# Editing a nanobody against a DUF4440 domain-containing protein

The target is a DUF4440 domain-containing protein, possibly just one domain of it. The site spans several strands, the neighbouring loops and a short stretch of helix.

Target sequence: MASVEQELLALERQFWTGGSKFYQENVDESCLIVFNRDMAGVMSNKDIAATVKNGNRWKDLEIKLKGLVTPSEDTTILSYEARATRESGGRYAALVSTGYAKRDGRWKMVFHQQTPLA

Starting nanobody: QVQLQESGGGLVQAGGSLRLSCTVSGRTLGLVGRGWFRQAAGKGREFVAAMDLIYLTTYHTDSVKGRFTISKDSAKNTMYLQMNSLKPEDTAVYYCAHSLQPDGPEDPEIYDNWGQGTQVTVSS

Backbone model:
């Protein structure tokens, strides 16, 4: 059986590469998003899924887990360092934090933050 | 609910510069695709430049690459198009636009909100 860590890291990889259908199925009713001054706040599932259309334009994704906490059986927060290449060829790196809540036996994203690394 | 207004157009000599501004009012959370398009007389609306506000990626059509720069001022809710080394073929009405999605920025169909346009005329 996959650990919670393995299960959530698999979801994270799919959020980086997946499209609107994956987001619709795996983001909770609403989610707190924090990317930068212009992208910070609570967004609905529909609006978040609309930000991806036919999949993510990331390739060569590398994830290094930094930590995971389980405040309750139904809540997990993880953080990792991500490195990936944009479709245009540029590199991107960030520290990522994602919060999940369990809904009907399934983990749904309720929080997501990225802190870009220089 | 979201309104966009372009400004900064005008008449300029070839080789000159202009900076277009696009000010947004209303609720903007989630409107992370930011784009500039232009429409010359007798032609369709064409993609000029775009910015992805999630990852801060910028895109430019080949004919303006190296001459035009898209940027933003978040404190003023304003997007800019700096246009340098202007040519007569840059003459057009320039429109700013916003979308919920950053992907496919060259496709005008992804954009949900459009400004009214500002005329740029480059004389030879």
């Amino acid at each position: 059986m996959a650990s919670v860590e393995q299960e959530l890291l698999a979801l994270e990889r799919q959020f980086w590469t997946g499209g609107s259908k994956f987001y619709q199925e795996n983001v909770d009713e609403s989610c707190l998003i924090v990317f930068n001054r212009d992208m910070a706040g609570v967004m609905s599932n529909k609006d978040i899924a609309a930000t991806v259309k036919n999949g993510n334009r990331w390739k060569d994704l590398e994830i290094k887990l930094k930590g995971l906490v389980t405040p309750s059986e139904d809540t997990t927060i993880l953080s990792y360092e991500a490195r990936a290449t944009r479709e245009s060829g540029g590199r991107y790196a960030a520290l990522v934090s994602t919060g999940y809540a369990k809904r009907d036996g399934r983990w749904k994203m309720v929080f997501h933050q990225q802190t870009p690394l220089a | 609910q979201v309104q966009l207004q372009e400004s900064g157009g005008g008449l300029v000599q070839a080789g000159g510069s202009l900076r277009l501004s696009c000010t947004v009012s209303g609720r903007t959370l989630g409107l992370v695709g930011r784009g500039w398009f232009r429409q010359a007389a007798g032609k369709g609306r064409e993609f000029v430049a775009a910015m992805d506000l999630i990852y801060l990626t910028t895109y430019h059509t080949d004919s303006v690459k190296g001459r035009f720069t898209i940027s933003k001022d978040s404190a003023k809710n304003t997007m800019y198009l700096q246009m340098n080394s202007l040519k007569p073929e840059d003459t057009a009405v320039y429109y700013c636009a916003h979308s919920l999605q950053p992907d496919g920025p060259e496709d005008p169909e992804i954009y949900d909100n459009w400004g009214q346009g500002t005329q740029v005329t480059v004389s030879s």

Numbering is sequential along each chain and follows no antibody scheme. All structures and changes in binding are computed, not measured.

At the start, the binder's CDR1 residues L29 and V32 lie against target M39. In CDR2, I54 meets target F35 and M39, while Y55 sits among target F35, W58 and Y92. CDR3 rests on target A50, T51 and K53, and framework residues K72 and S74 make polar contacts with target D38. Each trial edits the parent, meaning the best nanobody so far.

## Trial 1: I54L/T57L

Predicted binding is essentially unchanged by I54L/T57L in CDR2, and the parent stays. Leucine at 54 covers target F35 and M39 as isoleucine does. L57 still leans on target R86 but cannot make threonine's hydrogen bond. A new salt bridge from binder D103 to that arginine may offset the loss.

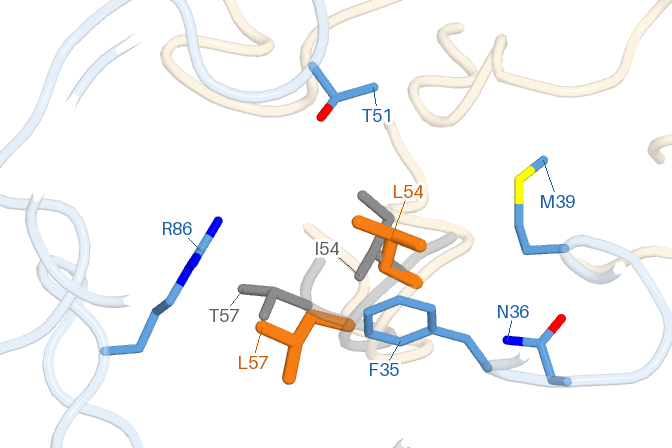
I54L/T57L near target F35, M39 and R86, with old side chains gray, new ones orange and target residues blue. Only one of the repeated predictions is pictured each time, with dashes for its possible hydrogen bonds; the text counts only contacts that most of the models share.

## Trial 2: L53N/P102Q

With L53N in CDR2 and P102Q in CDR3, the modelled interaction gets stronger, and both edits are carried forward. N53 keeps the backbone hydrogen bond to target N36 and adds contact with target M39. Where P102 simply rests on target T51, Q102 also hydrogen-bonds to it, including backbone to backbone, and reaches target R57. Replacing proline frees a backbone amide, which plausibly suits this part of the helix, though neither edit is tested alone.

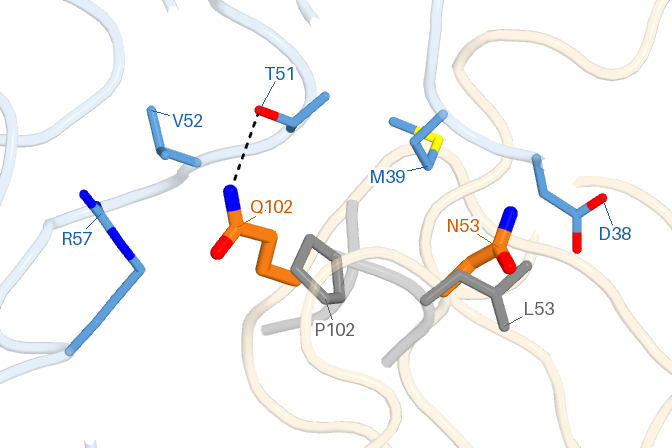
L53N/P102Q with target M39, T51 and R57.

## Trial 3: L29E/Y59F

L29E/Y59F leaves predicted binding about the same, so neither edit is kept. Glutamate gives up leucine's contacts with target M39, G41 and M43, a largely nonpolar surface with little to offer a charge. CDR2 position 59 stays at the fringe. New contacts, from binder L56 to target N36 and binder Q101 to the backbone of target A50, may compensate.

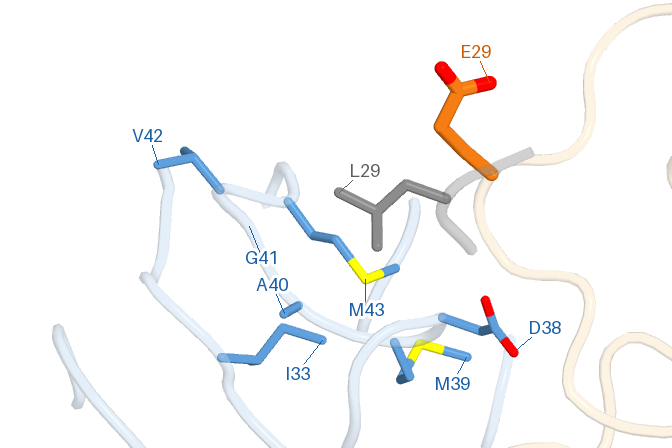
L29E beside target M39, G41 and M43.

## Trial 4: N53K/L56T

The CDR2 pair N53K/L56T reduces predicted binding and is dropped. K53 retains asparagine's contacts and adds packing and a hydrogen bond at target D38, while binder residue 56 only grazes target N36 either way. These contacts do not explain the loss.

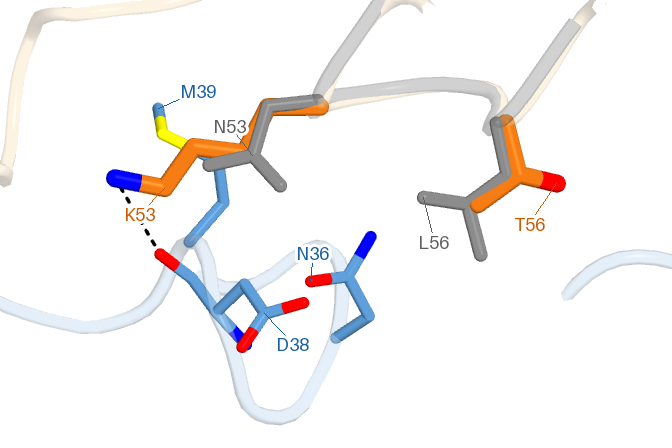
N53K/L56T with target N36, D38 and M39.

## Trial 5: L29W/V32R

After L29W/V32R in CDR1, the modelled interaction is about as strong as before, and the parent stands. W29 spreads along target A40 to M43, and R32 hydrogen-bonds to the backbone of target T51, but both leave target M39. Binder G30 gains a backbone bond to target D38, while CDR2 loses contacts with target F35, N36 and R86. It looks like an even trade between loops.

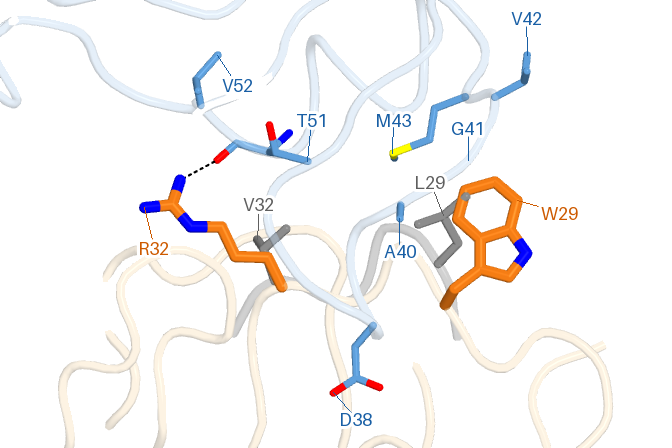
L29W/V32R near target A40 to M43 and T51.

## Trial 6: T57N

T57N alone makes no appreciable difference to predicted binding and is not retained. Threonine lies against target R86 and hydrogen-bonds to it, whereas asparagine hardly reaches it. As in trial 1, threonine's bond seems to contribute little.

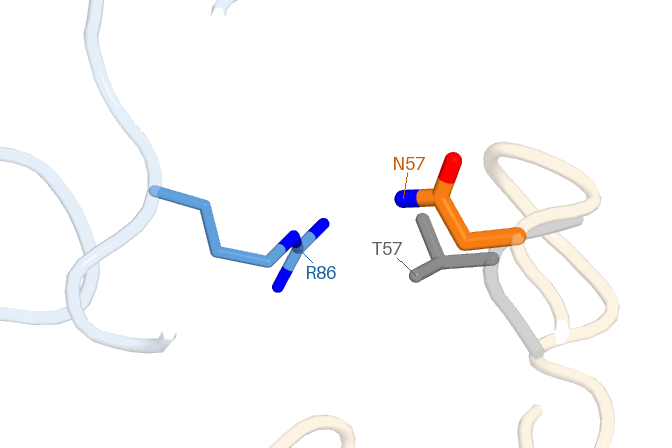
T57N beside target R86.

## Trial 7: R27G/Y55F

The modelled interaction gets weaker with R27G/Y55F, and the parent is kept. CDR1 residue 27 has no lasting target contact before or after. F55 stays among target F35, W58 and Y92 but loses tyrosine's contact with target R86. The missing hydroxyl is a reasonable suspect, although glycine could also loosen CDR1.

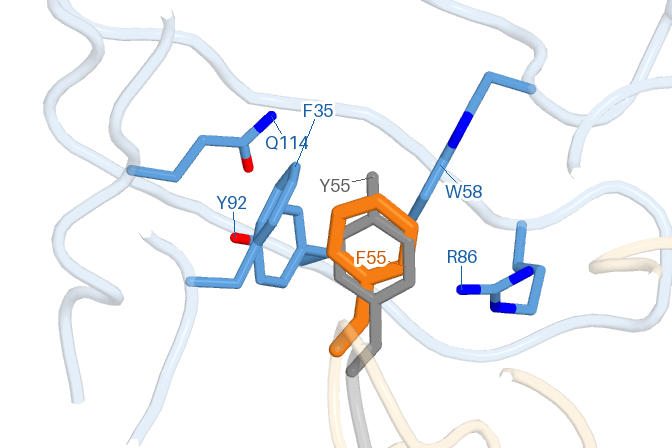
Y55F among target F35, W58, R86, Y92 and Q114.

## Trial 8: L29M/Y55L

L29M/Y55L sharply reduces predicted binding and is discarded. M29 preserves leucine's contacts and adds target A40. L55 still touches the target's aromatic cluster but no longer target R86. Since position 29 has tolerated larger changes, the likelier cause is at 55, where a small branched side chain probably fits the cluster less well than a flat ring.

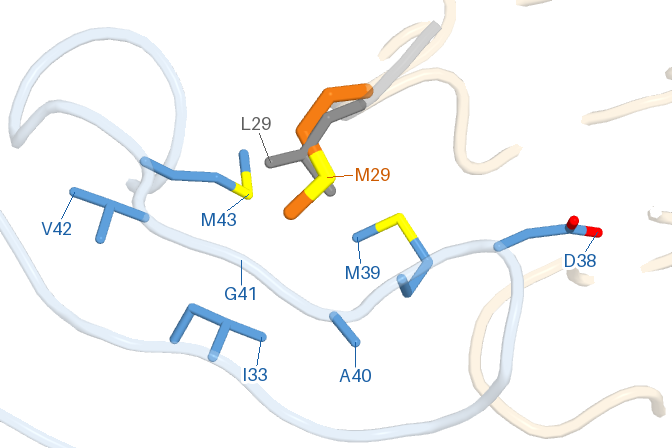
L29M against target M39, A40, G41 and M43.

## Trial 9: T57D/L100P

Predicted binding is improved by T57D/L100P, which becomes the parent. D57 stays against target R86 and replaces the hydrogen bond with a salt bridge. In CDR3, P100 largely withdraws from target A50, while binder Q101 gains contact with target T51 and K53, and binder D103 bonds to the backbone of target N54.

Charge pairing is an attractive explanation, as neutral leucine and asparagine at 57 bring no gain. However, proline may also settle CDR3, and the trial cannot separate the two effects.

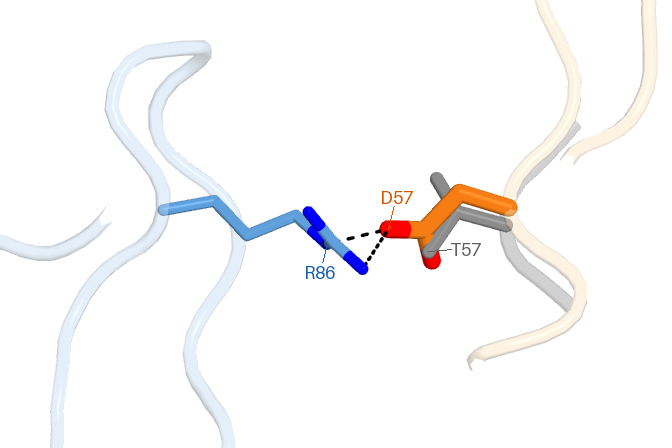
T57D beside target R86.

## Trial 10: L29P/Y55F

L29P/Y55F weakens the modelled interaction, so the parent stays. Proline loses leucine's hold on the target strand and merely brushes M43 there. F55 keeps the same aromatic neighbours as tyrosine. Phenylalanine again accompanies a loss, but the missing CDR1 contacts could contribute too.

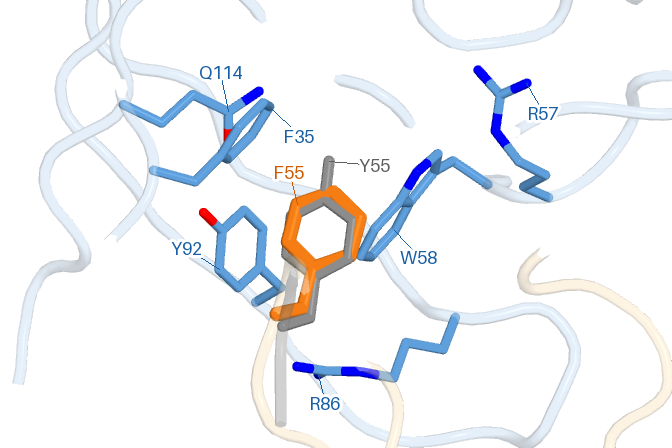
Y55F with target F35, W58, Y92 and Q114.

## Trial 11: Y55L/L56A

With Y55L/L56A, predicted binding is greatly reduced, and the edits are dropped. L55 touches target W58 and Y92 but loses target F35, while A56 gives up only a marginal contact with target N36. A large loss now recurs with Y55L beside a different partner edit, which points to the ring at 55.

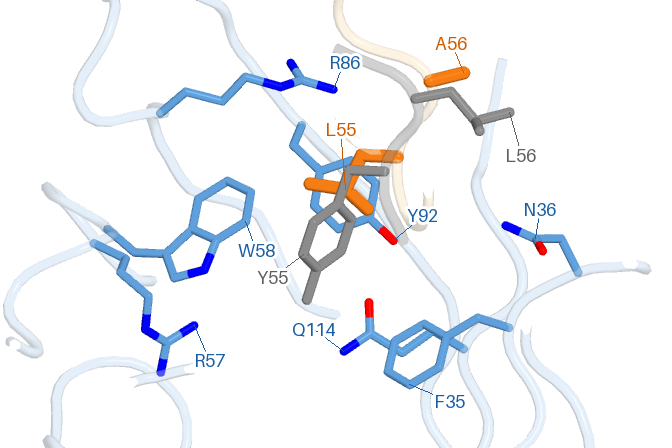
Y55L/L56A near target F35, N36, W58 and Y92.

## Trial 12: N53Y

N53Y strengthens the modelled interaction and is carried forward. The backbone bond to target N36 persists, and the ring lies across target D38 and M39. Elsewhere, binder Y55 gains a hydrogen bond to target Q114, and binder K72 settles against target D38. The gain belongs to this one edit, probably because the ring covers more surface and helps seat its neighbours.

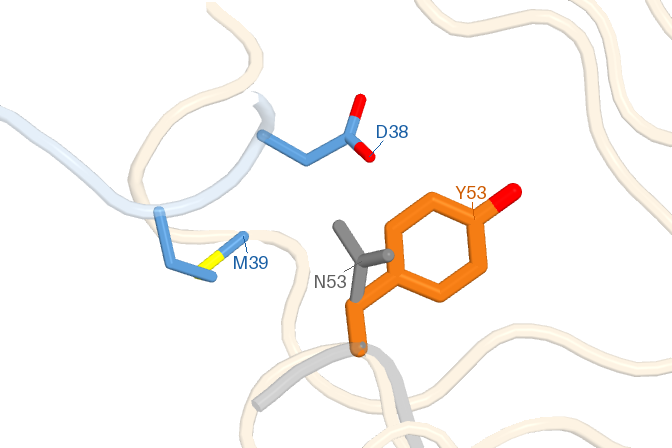
N53Y beside target D38 and M39.

## Trial 13: Y53K/L56S

The modelled interaction gets much weaker with Y53K/L56S, and the parent is retained. K53 meets the same target residues as tyrosine, and S56 loses leucine's faint contact with target N36. The Y55 and K72 contacts that the binder gained in trial 12 disappear, though binder R34 forms a salt bridge with target D38. Lysine seems a poor substitute for the ring even beside an acid, but both lysine trials also replace binder L56, which could matter for loop shape.

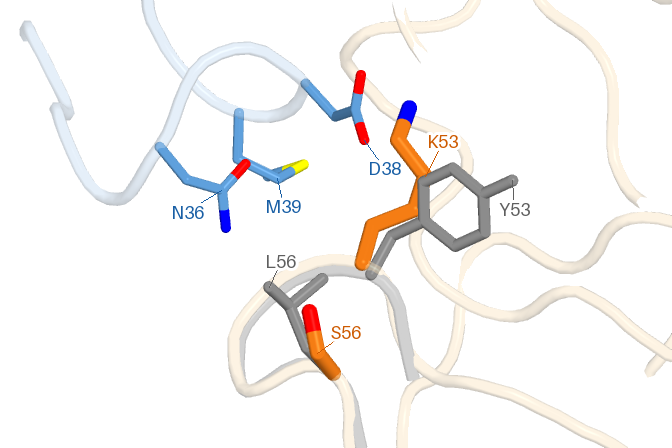
Y53K/L56S with target N36, D38 and M39.

## Trial 14: Y55D/D103E

Y55D/D103E reduces predicted binding by a large margin and is not kept. D55 abandons the target's aromatic cluster and Q114 for a salt bridge with target R86. In CDR3, E103 extends aspartate's hydrogen bonding from the backbone of target K53 to that of N54 and G55. The whole binder shifts, and CDR1 loses contacts with target M39 and T51. The new polar bonds apparently cannot replace the aromatic anchor.

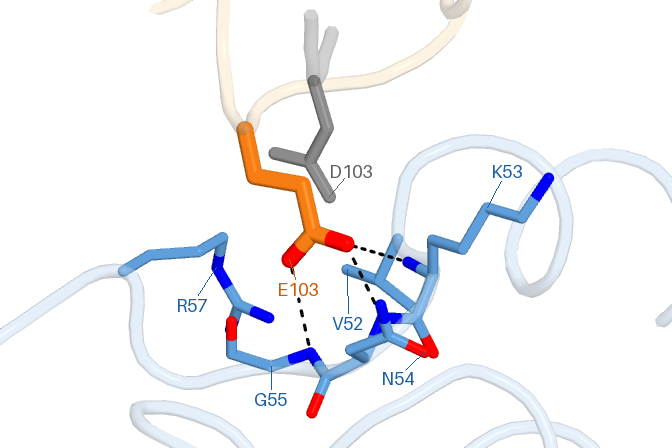
D103E near target K53, N54, G55 and R57.

## Trial 15: Y59E

Predicted binding is effectively unchanged with Y59E, and the parent stays. Neither side chain makes a sustained contact with the target. The backbone bond between binder Q102 and target T51 is lost without evident cost, suggesting that it is not essential.

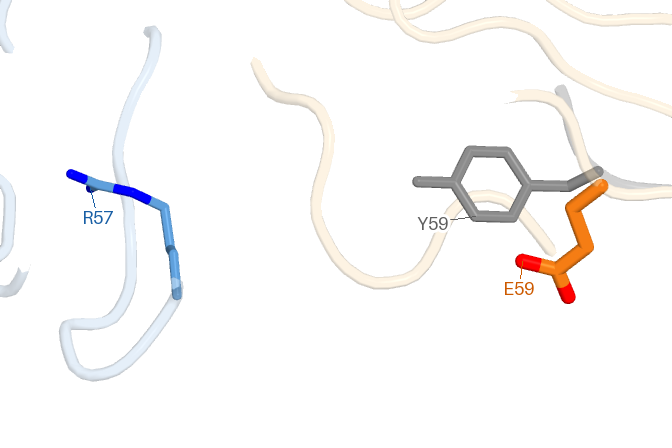
Y59E with target R57.

## The resulting design: L53Y/T57D/L100P/P102Q

The best design comes from trial 12. Its predicted binding is greatly improved over the start, and its interface is modelled with confidence.

Final nanobody: QVQLQESGGGLVQAGGSLRLSCTVSGRTLGLVGRGWFRQAAGKGREFVAAMDYIYLDTYHTDSVKGRFTISKDSAKNTMYLQMNSLKPEDTAVYYCAHSPQQDGPEDPEIYDNWGQGTQVTVSS

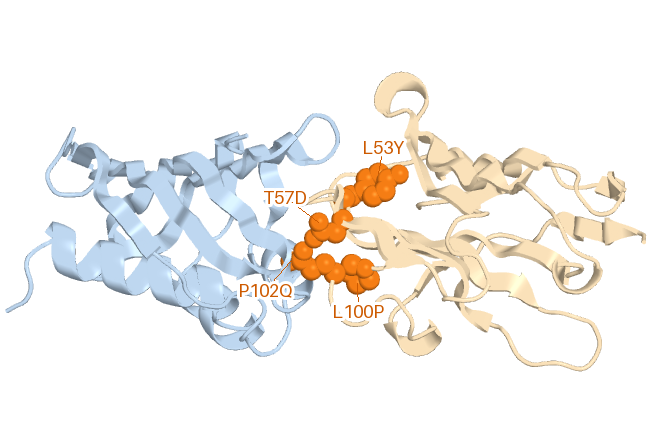
The final complex, with the target pale blue, the binder pale orange and the L53Y/T57D/L100P/P102Q side chains as orange spheres.

## What this target wants from a binder

The predictions favor an interface centred on CDR2. Tyrosine at 55 sits among target F35, W58 and Y92 and can hydrogen-bond to target Q114. Every trial replacing it fares worse, especially without a ring, although each includes another edit. Around it, the models favor tyrosine at 53 over target D38 and M39, an aliphatic residue at 54, and aspartate at 57 facing target R86.

In CDR3, they favor glutamine at 102 beside target T51 and proline at 100, though these, like D57, are supported only as parts of pairs. Framework K72 and S74 supply polar partners for target D38 but are never varied. Binder position 59 looks permissive, as does 29, with some doubt over proline.

The predictions argue against leucine or aspartate at 55, and against lysine at 53 combined with a small polar residue at 56. Above all, they discourage trading aromatic packing for extra salt bridges or hydrogen bonds.